Antibody Fv variants against immunity protein 22

A helical tryptophan near the C-terminus of the target marked the site, flanked by an arginine and surrounded by loops rich in aspartate and tyrosine. The target was immunity protein 22 of a polymorphic toxin system from Gammaproteobacteria, and the binder was an antibody Fv. All structures and binding outcomes were computed, and none was tested by experiment.

Target sequence: MNEQKTIPRSVWYGLDGKSYDSIAQELNSEDPLSRKWAAIYAIYKYKFLTNDPFRYYDFINNSKNSRYAIIIFSVPIETLETSDGIDDRDINIENFEELNSEEEINSFLKNNQVNPELFTAPWRCDYPL

Starting Fv: VH: QVQLVQSGAEVKKPGSSVKVSCKASGGSIISASIHWVRQAPGQGLEWIGRIDPAFDITNYNQKFKGRATITADKSTSTAYMELSSLRSEDTAVYYCARTKGASSGYLQYWGQGTLVTVSS VL: QIQLTQSPSSLSASVGDRVTITCSASSSVEPMYWYQQKPGKAPKAWIYYTDRLQSGVPSRFSGSGSGTDYTLTISSLQPEDFATYYCQQFEGNTWTFGGGTKVEIK

Backbone model:
Amino acid sequence: MNEQKTIPRSVWYGLDGKSYDSIAQELNSEDPLSRKWAAIYAIYKYKFLTNDPFRYYDFINNSKNSRYAIIIFSVPIETLETSDGIDDRDINIENFEELNSEEEINSFLKNNQVNPELFTAPWRCDYPL
Amino acid sequence: QVQLVQSGAEVKKPGSSVKVSCKASGGSIISASIHWVRQAPGQGLEWIGRIDPAFDITNYNQKFKGRATITADKSTSTAYMELSSLRSEDTAVYYCARTKGASSGYLQYWGQGTLVTVSS
Amino acid sequence: QIQLTQSPSSLSASVGDRVTITCSASSSVEPMYWYQQKPGKAPKAWIYYTDRLQSGVPSRFSGSGSGTDYTLTISSLQPEDFATYYCQQFEGNTWTFGGGTKVEIK
């Protein structure tokens, strides 16, 4: 059943509810001077963000009317240690996709070799956004 | 550097309300979570609640639900906490605190505190 | 609701002593956060993500632990370290603090 791993149910329901803005995991970084994460957002809950002049992250604000977005990105360690806060201008996006179901999310995770069982609340993996 | 500057000390009578402000500079509040934490004299830290200004999402410590109201004005980077039906045991220093990112639970930046004294 | 119990509630120590403060959670949490507070001042972020030092925190401080049991250690206590230390967690979107550990001059 290793090929059919899924996101832990409490973590997934936290995302689809109002417990988490996102869910995330830290990934191994090929660059020792950077750290890397995968994150999933339930963007269907945030449709009011379009046309907001005080915008959230660009990858969320520019998303189509999909239910979910997933991003894989890295951040230089120096940026994490010296910045008073970071946003989407401070990250290096390695992959991004808008998706409409958990099944599509699981396919993306499999194609990118991301273990869905390692997703957690963002604060449990030091998520920087 | 992100700085949080709070409104000045207040003296209130029992049964009244207080509204404390917290203005952020050196960084926007839109990509952060703003928390309110209080400390009664000689006591520990007590979480009141938080707001995520980007999505207008609030969460409250159940102890304060119904009495505390947390709001934010994104255009001025200012958060507010209003506590109603004040009692003498609400006498405390009220702190605002900001996370580094919207998804963090780590209260990295703290305001200077606002003393609220409730006395008859 | 997860409760955090800090031990001891206070301690007396001399400059140069090794000090260990514990924080026990009523159920598993991860990670743990620590704050330093001096009298009359706001708390300061001190240790995040269990074992990472906030910028400007001296290397004599360390954090460790997992599950329900966490520690903050000062390897060689200095005069500026006399303060109250609080642990904190936010499992389930509820931020809770330990009761604090006051480190005093012996």

Binder residues are labelled VH or VL and numbered sequentially along each chain; unlabelled residues belong to the target. Each trial was built on and compared with the template, the best design up to that point.

Trial 1. The binder was changed by VH G105A, with no net effect on predicted binding. Glycine at this CDR-H3 position only grazed Trp123, and alanine did the same. The added methyl group apparently fitted without contributing, and the starting design remained the template.

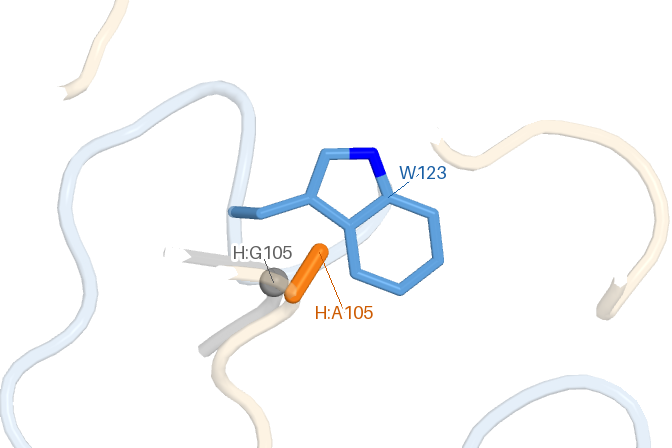
VH G105A beside Trp123, with the old side chain in gray, the new one in orange and the target in blue. Throughout, dashed lines are the polar contacts of just the one model drawn; the text follows the consensus of the predictions, so the two can differ.

Trial 2. With VH K100W applied, predicted binding was greatly reduced. The CDR-H3 lysine had hydrogen-bonded to the Leu80 backbone and rested against Gly85, whereas the variant could not be placed reliably. A rigid indole was probably a poor substitute for a flexible, positive side chain beside this acidic loop.

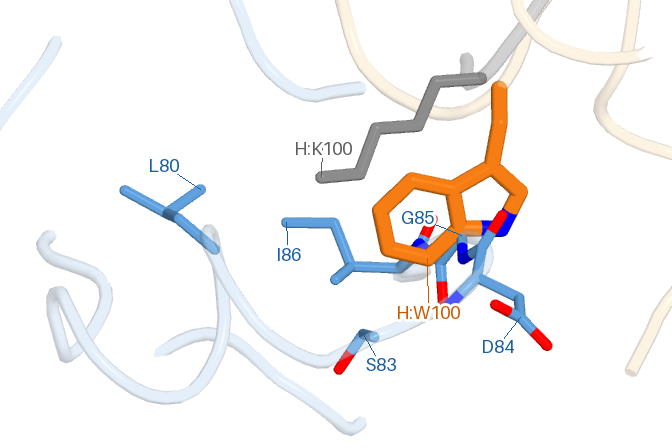
VH K100W laid onto the template pose, with Leu80, Ser83, Asp84 and Gly85.

Trial 3. VL R52G left the modelled hold on the target looser. The CDR-L2 arginine had formed a salt bridge with Asp126 while lying near the like charge of Arg35. The variant gave no dependable pose, so the cause was uncertain; loss of a long, positive side chain or added backbone freedom could have contributed.

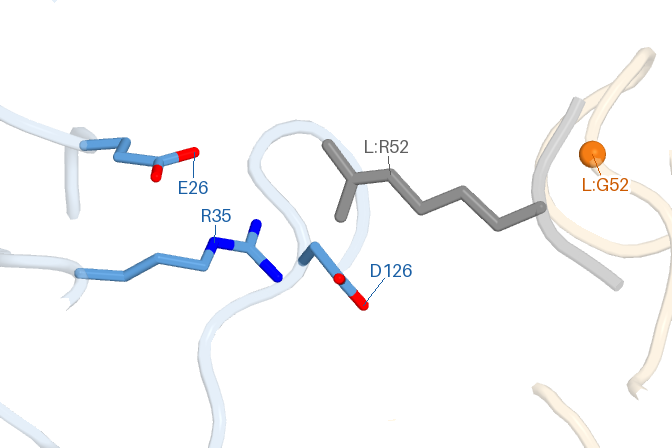
VL R52G with Glu26, Arg35 and Asp126.

Trial 4. The mutation VL Y33E was followed by impairment of predicted binding. The CDR-L1 tyrosine had made only marginal contact with Trp123, and the placement of the variant was unresolved. That contact explained little, although a charge may have been unwelcome beside the indole.

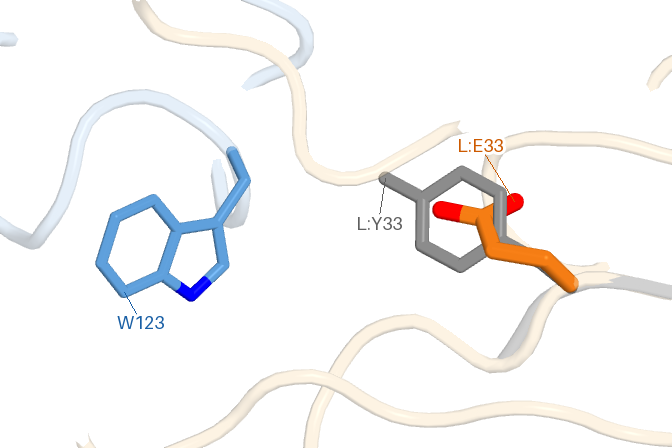
VL Y33E laid onto the template pose, beside Trp123.

Trial 5. With VL F90I applied, binding was predicted to be enhanced. Like the phenylalanine, the CDR-L3 isoleucine packed against Trp123, and its backbone added a hydrogen bond to Arg124. VL Pro31 lost its packing with Trp123, and VL Asn93 its hydrogen bond to the Ser19 backbone. The smaller hydrophobe may have let the loop settle more favorably, and the variant became the template.

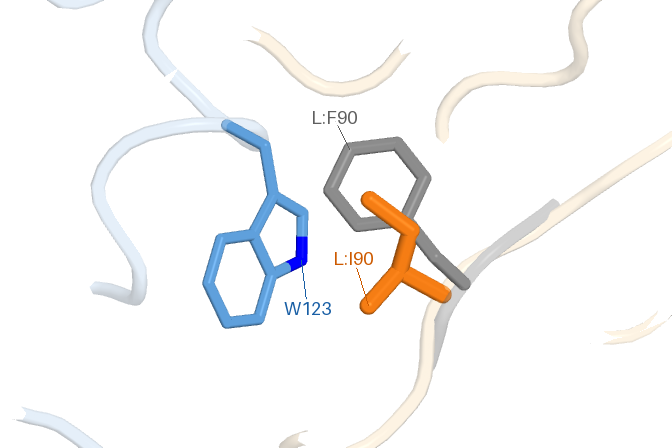
VL F90I beside Trp123.

Trial 6. VH F55L made the computed hold tighter. The CDR-H2 phenylalanine had lain against Tyr46 and Tyr56; leucine lay against Asp21 and Tyr46, while VL Asn93 ceased to pack against Ser19. A compact aliphatic group perhaps fitted better, though the contacts did not clearly explain the gain. The mutation was carried forward.

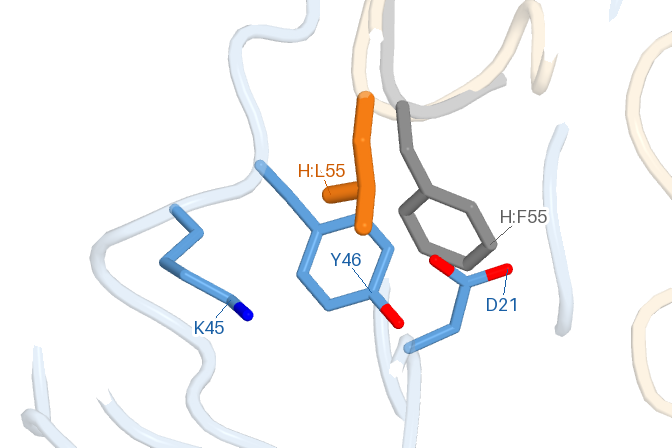
VH F55L with Asp21, Lys45 and Tyr46, the previous binder laid onto the new pose.

Trial 7. The binder was changed by VH G105D, and severe impairment of binding was predicted. The glycine had sat at the edge of Trp123, and no reliable complex emerged with aspartate. Since alanine had been tolerated, the charge or greater size of the carboxylate was the likely problem.

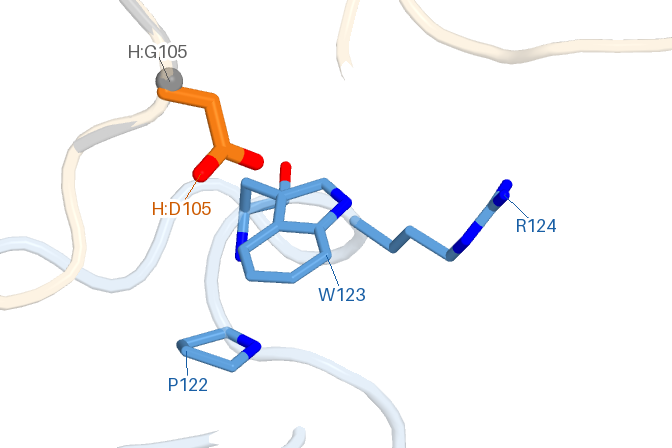
VH G105D laid onto the template pose, with Pro122, Trp123 and Arg124.

Trial 8. With VH S31Y applied, modelled binding was enhanced. The CDR-H1 serine had packed only against Tyr57, whereas tyrosine also reached Tyr56 and Asp87. Elsewhere, VH Leu55 gained contact with Tyr56, and VH Arg98 hydrogen-bonded to the Asp84 backbone. Fuller coverage of the target's paired tyrosines plausibly accounted for the gain, and the mutation joined the template.

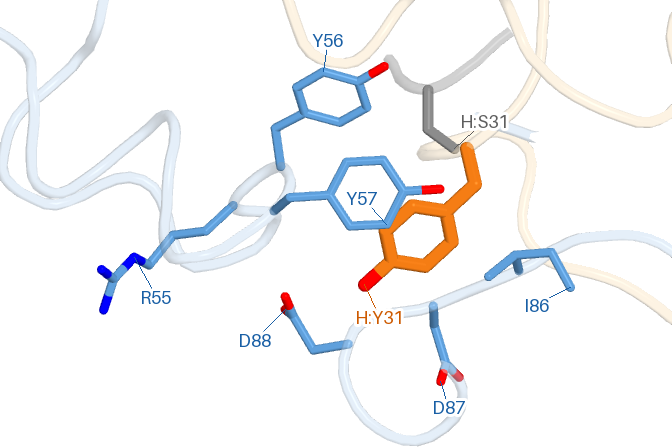
VH S31Y with Tyr56, Tyr57 and Asp87.

Trial 9. VH G101K left the predicted hold looser. The CDR-H3 glycine had scarcely met Pro128 and Leu129. Lysine packed against both and against Tyr127, hydrogen-bonded to the Tyr127 backbone and formed a salt bridge with Asp126. However, VH Arg98 and VH Lys100 lost their bonds to the backbones of Asp84 and Leu80, respectively, and VH Tyr109 lost its packing with Asp84. These losses appeared to outweigh the new contacts.

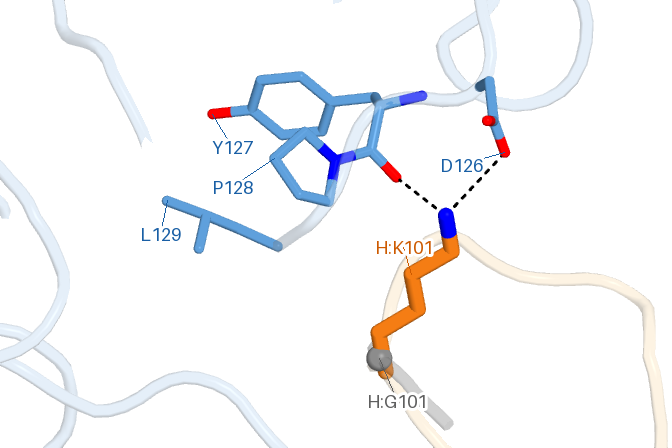
VH G101K with Asp126, Tyr127, Pro128 and Leu129.

Trial 10. The paired mutations VH D52I/VL G92H brought a predicted enhancement of binding. In CDR-H2, isoleucine removed a negative charge close to Asp21 and made little contact itself. In CDR-L3, where glycine had only brushed Trp123, histidine hydrogen-bonded to Ser19. VH Lys74 gained a bond to the Phe54 backbone, and VH Ile30 lost contact with Tyr56. Relief of repulsion and the new hydrogen bonds could each have helped, but the mutations were not tested separately. Both were carried forward.

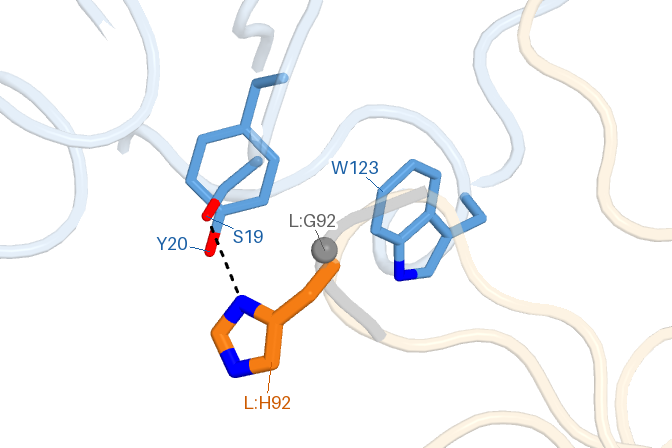
VL G92H with Ser19, Tyr20 and Trp123.

Trial 11. With VH I30Q applied, predicted binding was maintained. The CDR-H1 glutamine kept the isoleucine's contact with Phe54, packed against Arg55 and hydrogen-bonded to its backbone. The cost of desolvating an amide may have offset these additions, and the template was unchanged.

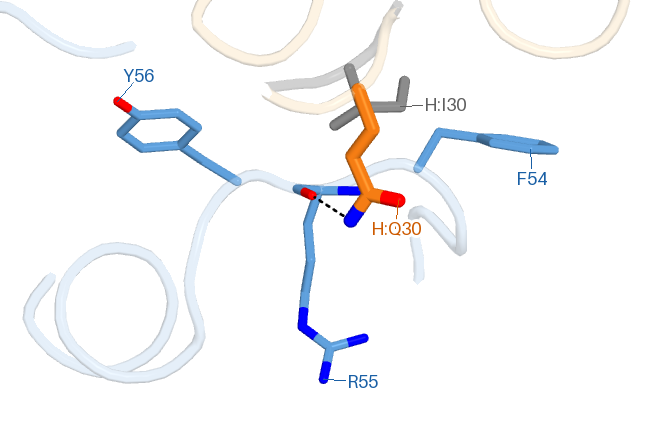
VH I30Q with Phe54, Arg55 and Tyr56.

Trial 12. VH Y31I left the computed hold about as it was. Isoleucine still covered Tyr56 and Tyr57 but did not reach Asp87, and VL Asn93 gained a backbone-to-backbone hydrogen bond with Ser19. Nonpolar contact with the two rings thus seemed more important than aromaticity. The template retained tyrosine.

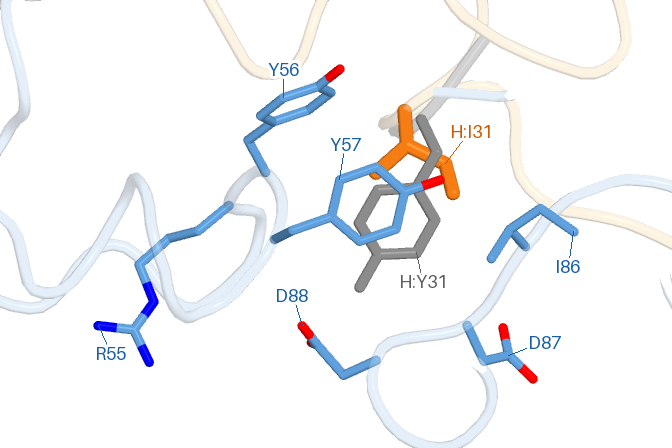
VH Y31I with Tyr56, Tyr57 and Asp87.

Trial 13. The binder was changed by VH I57Y/VL E30L, and a large impairment of modelled binding followed. The CDR-H2 isoleucine had packed against Asp21 and Tyr46; tyrosine instead hydrogen-bonded to the Lys18 backbone. The CDR-L1 glutamate had only skirted Trp123 and Arg124, and leucine packed against the latter. VH Tyr109 gained a bond to the Asp84 backbone, but hydrogen bonds between VL Ile90 and Trp123 and between VL His92 and Ser19 disappeared. The loss could not be assigned to either mutation alone.

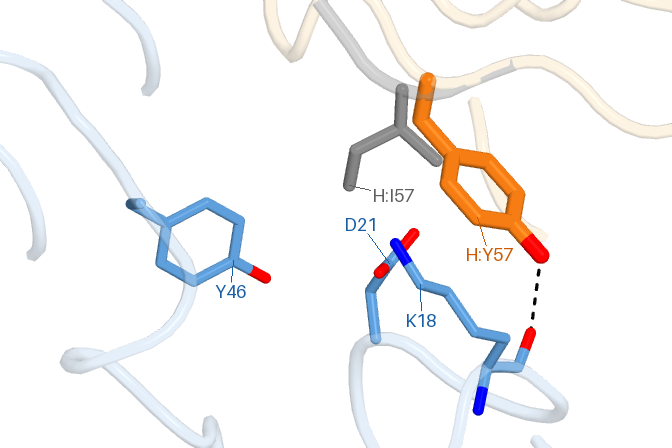
VH I57Y with Lys18, Asp21 and Tyr46.

Trial 14. With VH A54F applied, binding was expected to be reduced. Both residues at this CDR-H2 position packed against Tyr56, so the ring found no new partner, and VH Lys74 lost its hydrogen bond to the backbone of the target's Phe54. The extra bulk may have displaced that target loop.

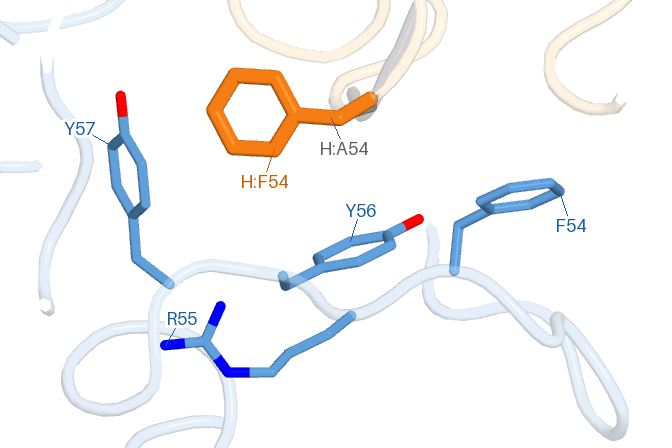
VH A54F with the target's Phe54, Arg55, Tyr56 and Tyr57.

Trial 15. VH I57D/VL E91R left the predicted hold far looser. Aspartate replaced packing against Asp21 and Tyr46 with a like charge near Asp21. In CDR-L3, the glutamate's salt bridge to Arg124 gave way to an arginine with no stable partner. The salt bridge from VH Arg50 to Asp21 and the bond from VL His92 to Ser19 were also lost, although VH Leu55 gained contact with Asp21, and VL Glu30 and VL Pro31 with Arg124. Charge mismatch at either site, or both, was a likely cause.

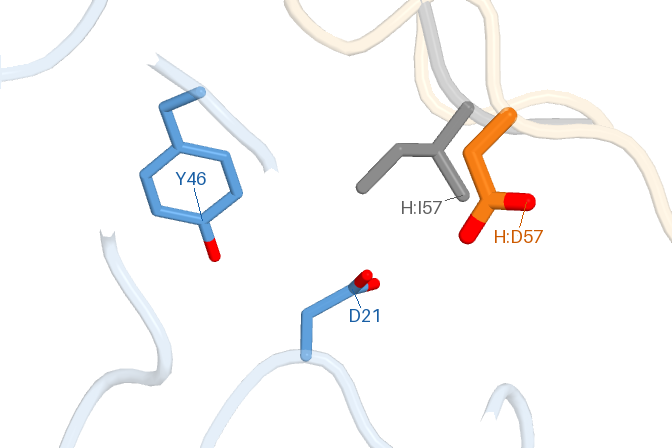
VH I57D with Asp21 and Tyr46.

Trial 16. The mutations VH K100I/VL P31D led to severe impairment of computed binding. The lysine had hydrogen-bonded to the Leu80 and Ser83 backbones and lain against Asp84, while the CDR-L1 proline had lightly touched Trp123 and Arg124. The variant could not be positioned with confidence. An isoleucine side chain cannot donate those bonds, which suggested a parallel with trial 2, but replacing the proline may also have mattered.

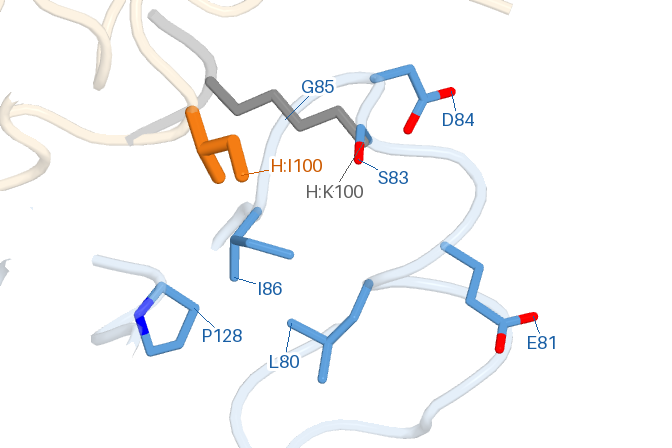
VH K100I laid onto the template pose, with Leu80, Ser83 and Asp84.

Trial 17. With VL R52K applied, binding was predicted to be maintained. Lysine made no persistent target contact, giving up both the Asp126 salt bridge and the proximity to Arg35, while VL Asn93 gained a backbone-to-backbone bond with Ser19. The lost attraction and repulsion may have cancelled, so the salt bridge alone seemed not to explain trial 3. The template kept arginine.

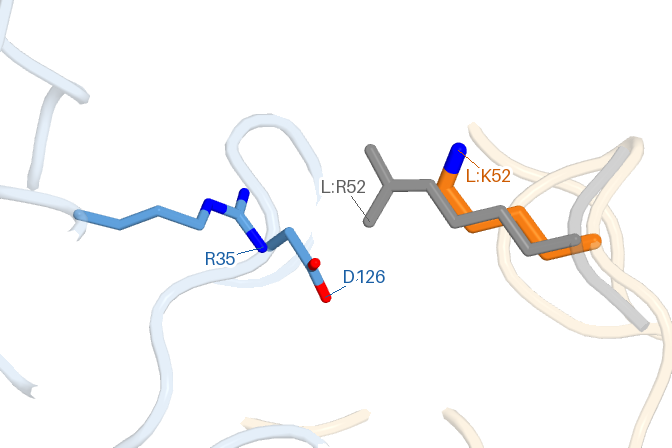
VL R52K with Arg35 and Asp126.

The best design was the template established in trial 10, carrying VH S31Y/D52I/F55L and VL F90I/G92H. It was predicted to bind far better than the start, and its interface was modelled with confidence.

Final Fv: VH: QVQLVQSGAEVKKPGSSVKVSCKASGGSIIYASIHWVRQAPGQGLEWIGRIIPALDITNYNQKFKGRATITADKSTSTAYMELSSLRSEDTAVYYCARTKGASSGYLQYWGQGTLVTVSS VL: QIQLTQSPSSLSASVGDRVTITCSASSSVEPMYWYQQKPGKAPKAWIYYTDRLQSGVPSRFSGSGSGTDYTLTISSLQPEDFATYYCQQIEHNTWTFGGGTKVEIK

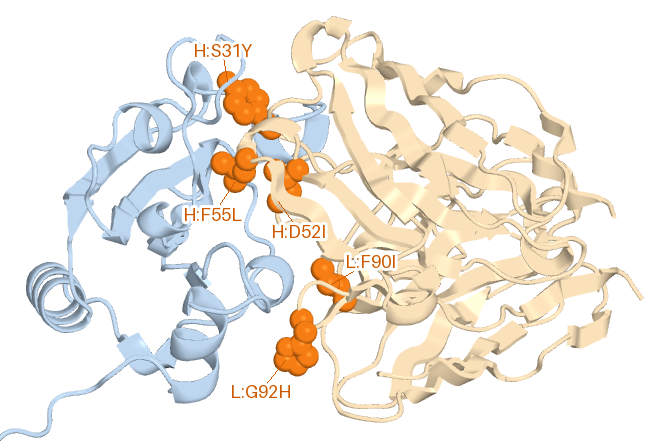
The final complex, with the target in pale blue, the binder in pale orange and side chains that differ from the start as orange spheres.

Overall, the predictions favored well-fitted hydrophobes against the target's aromatic residues: isoleucine at VL 90 against Trp123, leucine at VH 55 against Tyr46 and Tyr56, and tyrosine or isoleucine at VH 31 across Tyr56 and Tyr57. Small residues suited VH 54, VH 101 and VH 105. The region from Leu80 to Asp84 was served by hydrogen-bond donors, with VH Lys100 supported by VH Arg98 and VH Tyr109, and VL 52 accepted either arginine or lysine. Paired mutations gave less direct support for isoleucines at VH 52 and VH 57, glutamate at VL 91 opposite Arg124, and histidine at VL 92 beside Ser19.

The predictions disfavored designs with added carboxylates near Trp123 or Asp21, bulk at VH 54, a hydrophobe in place of VH Lys100, or glycine at VL 52. New contacts did not reliably improve predicted binding, particularly when they came at the expense of the hydrogen bonds around Asp84.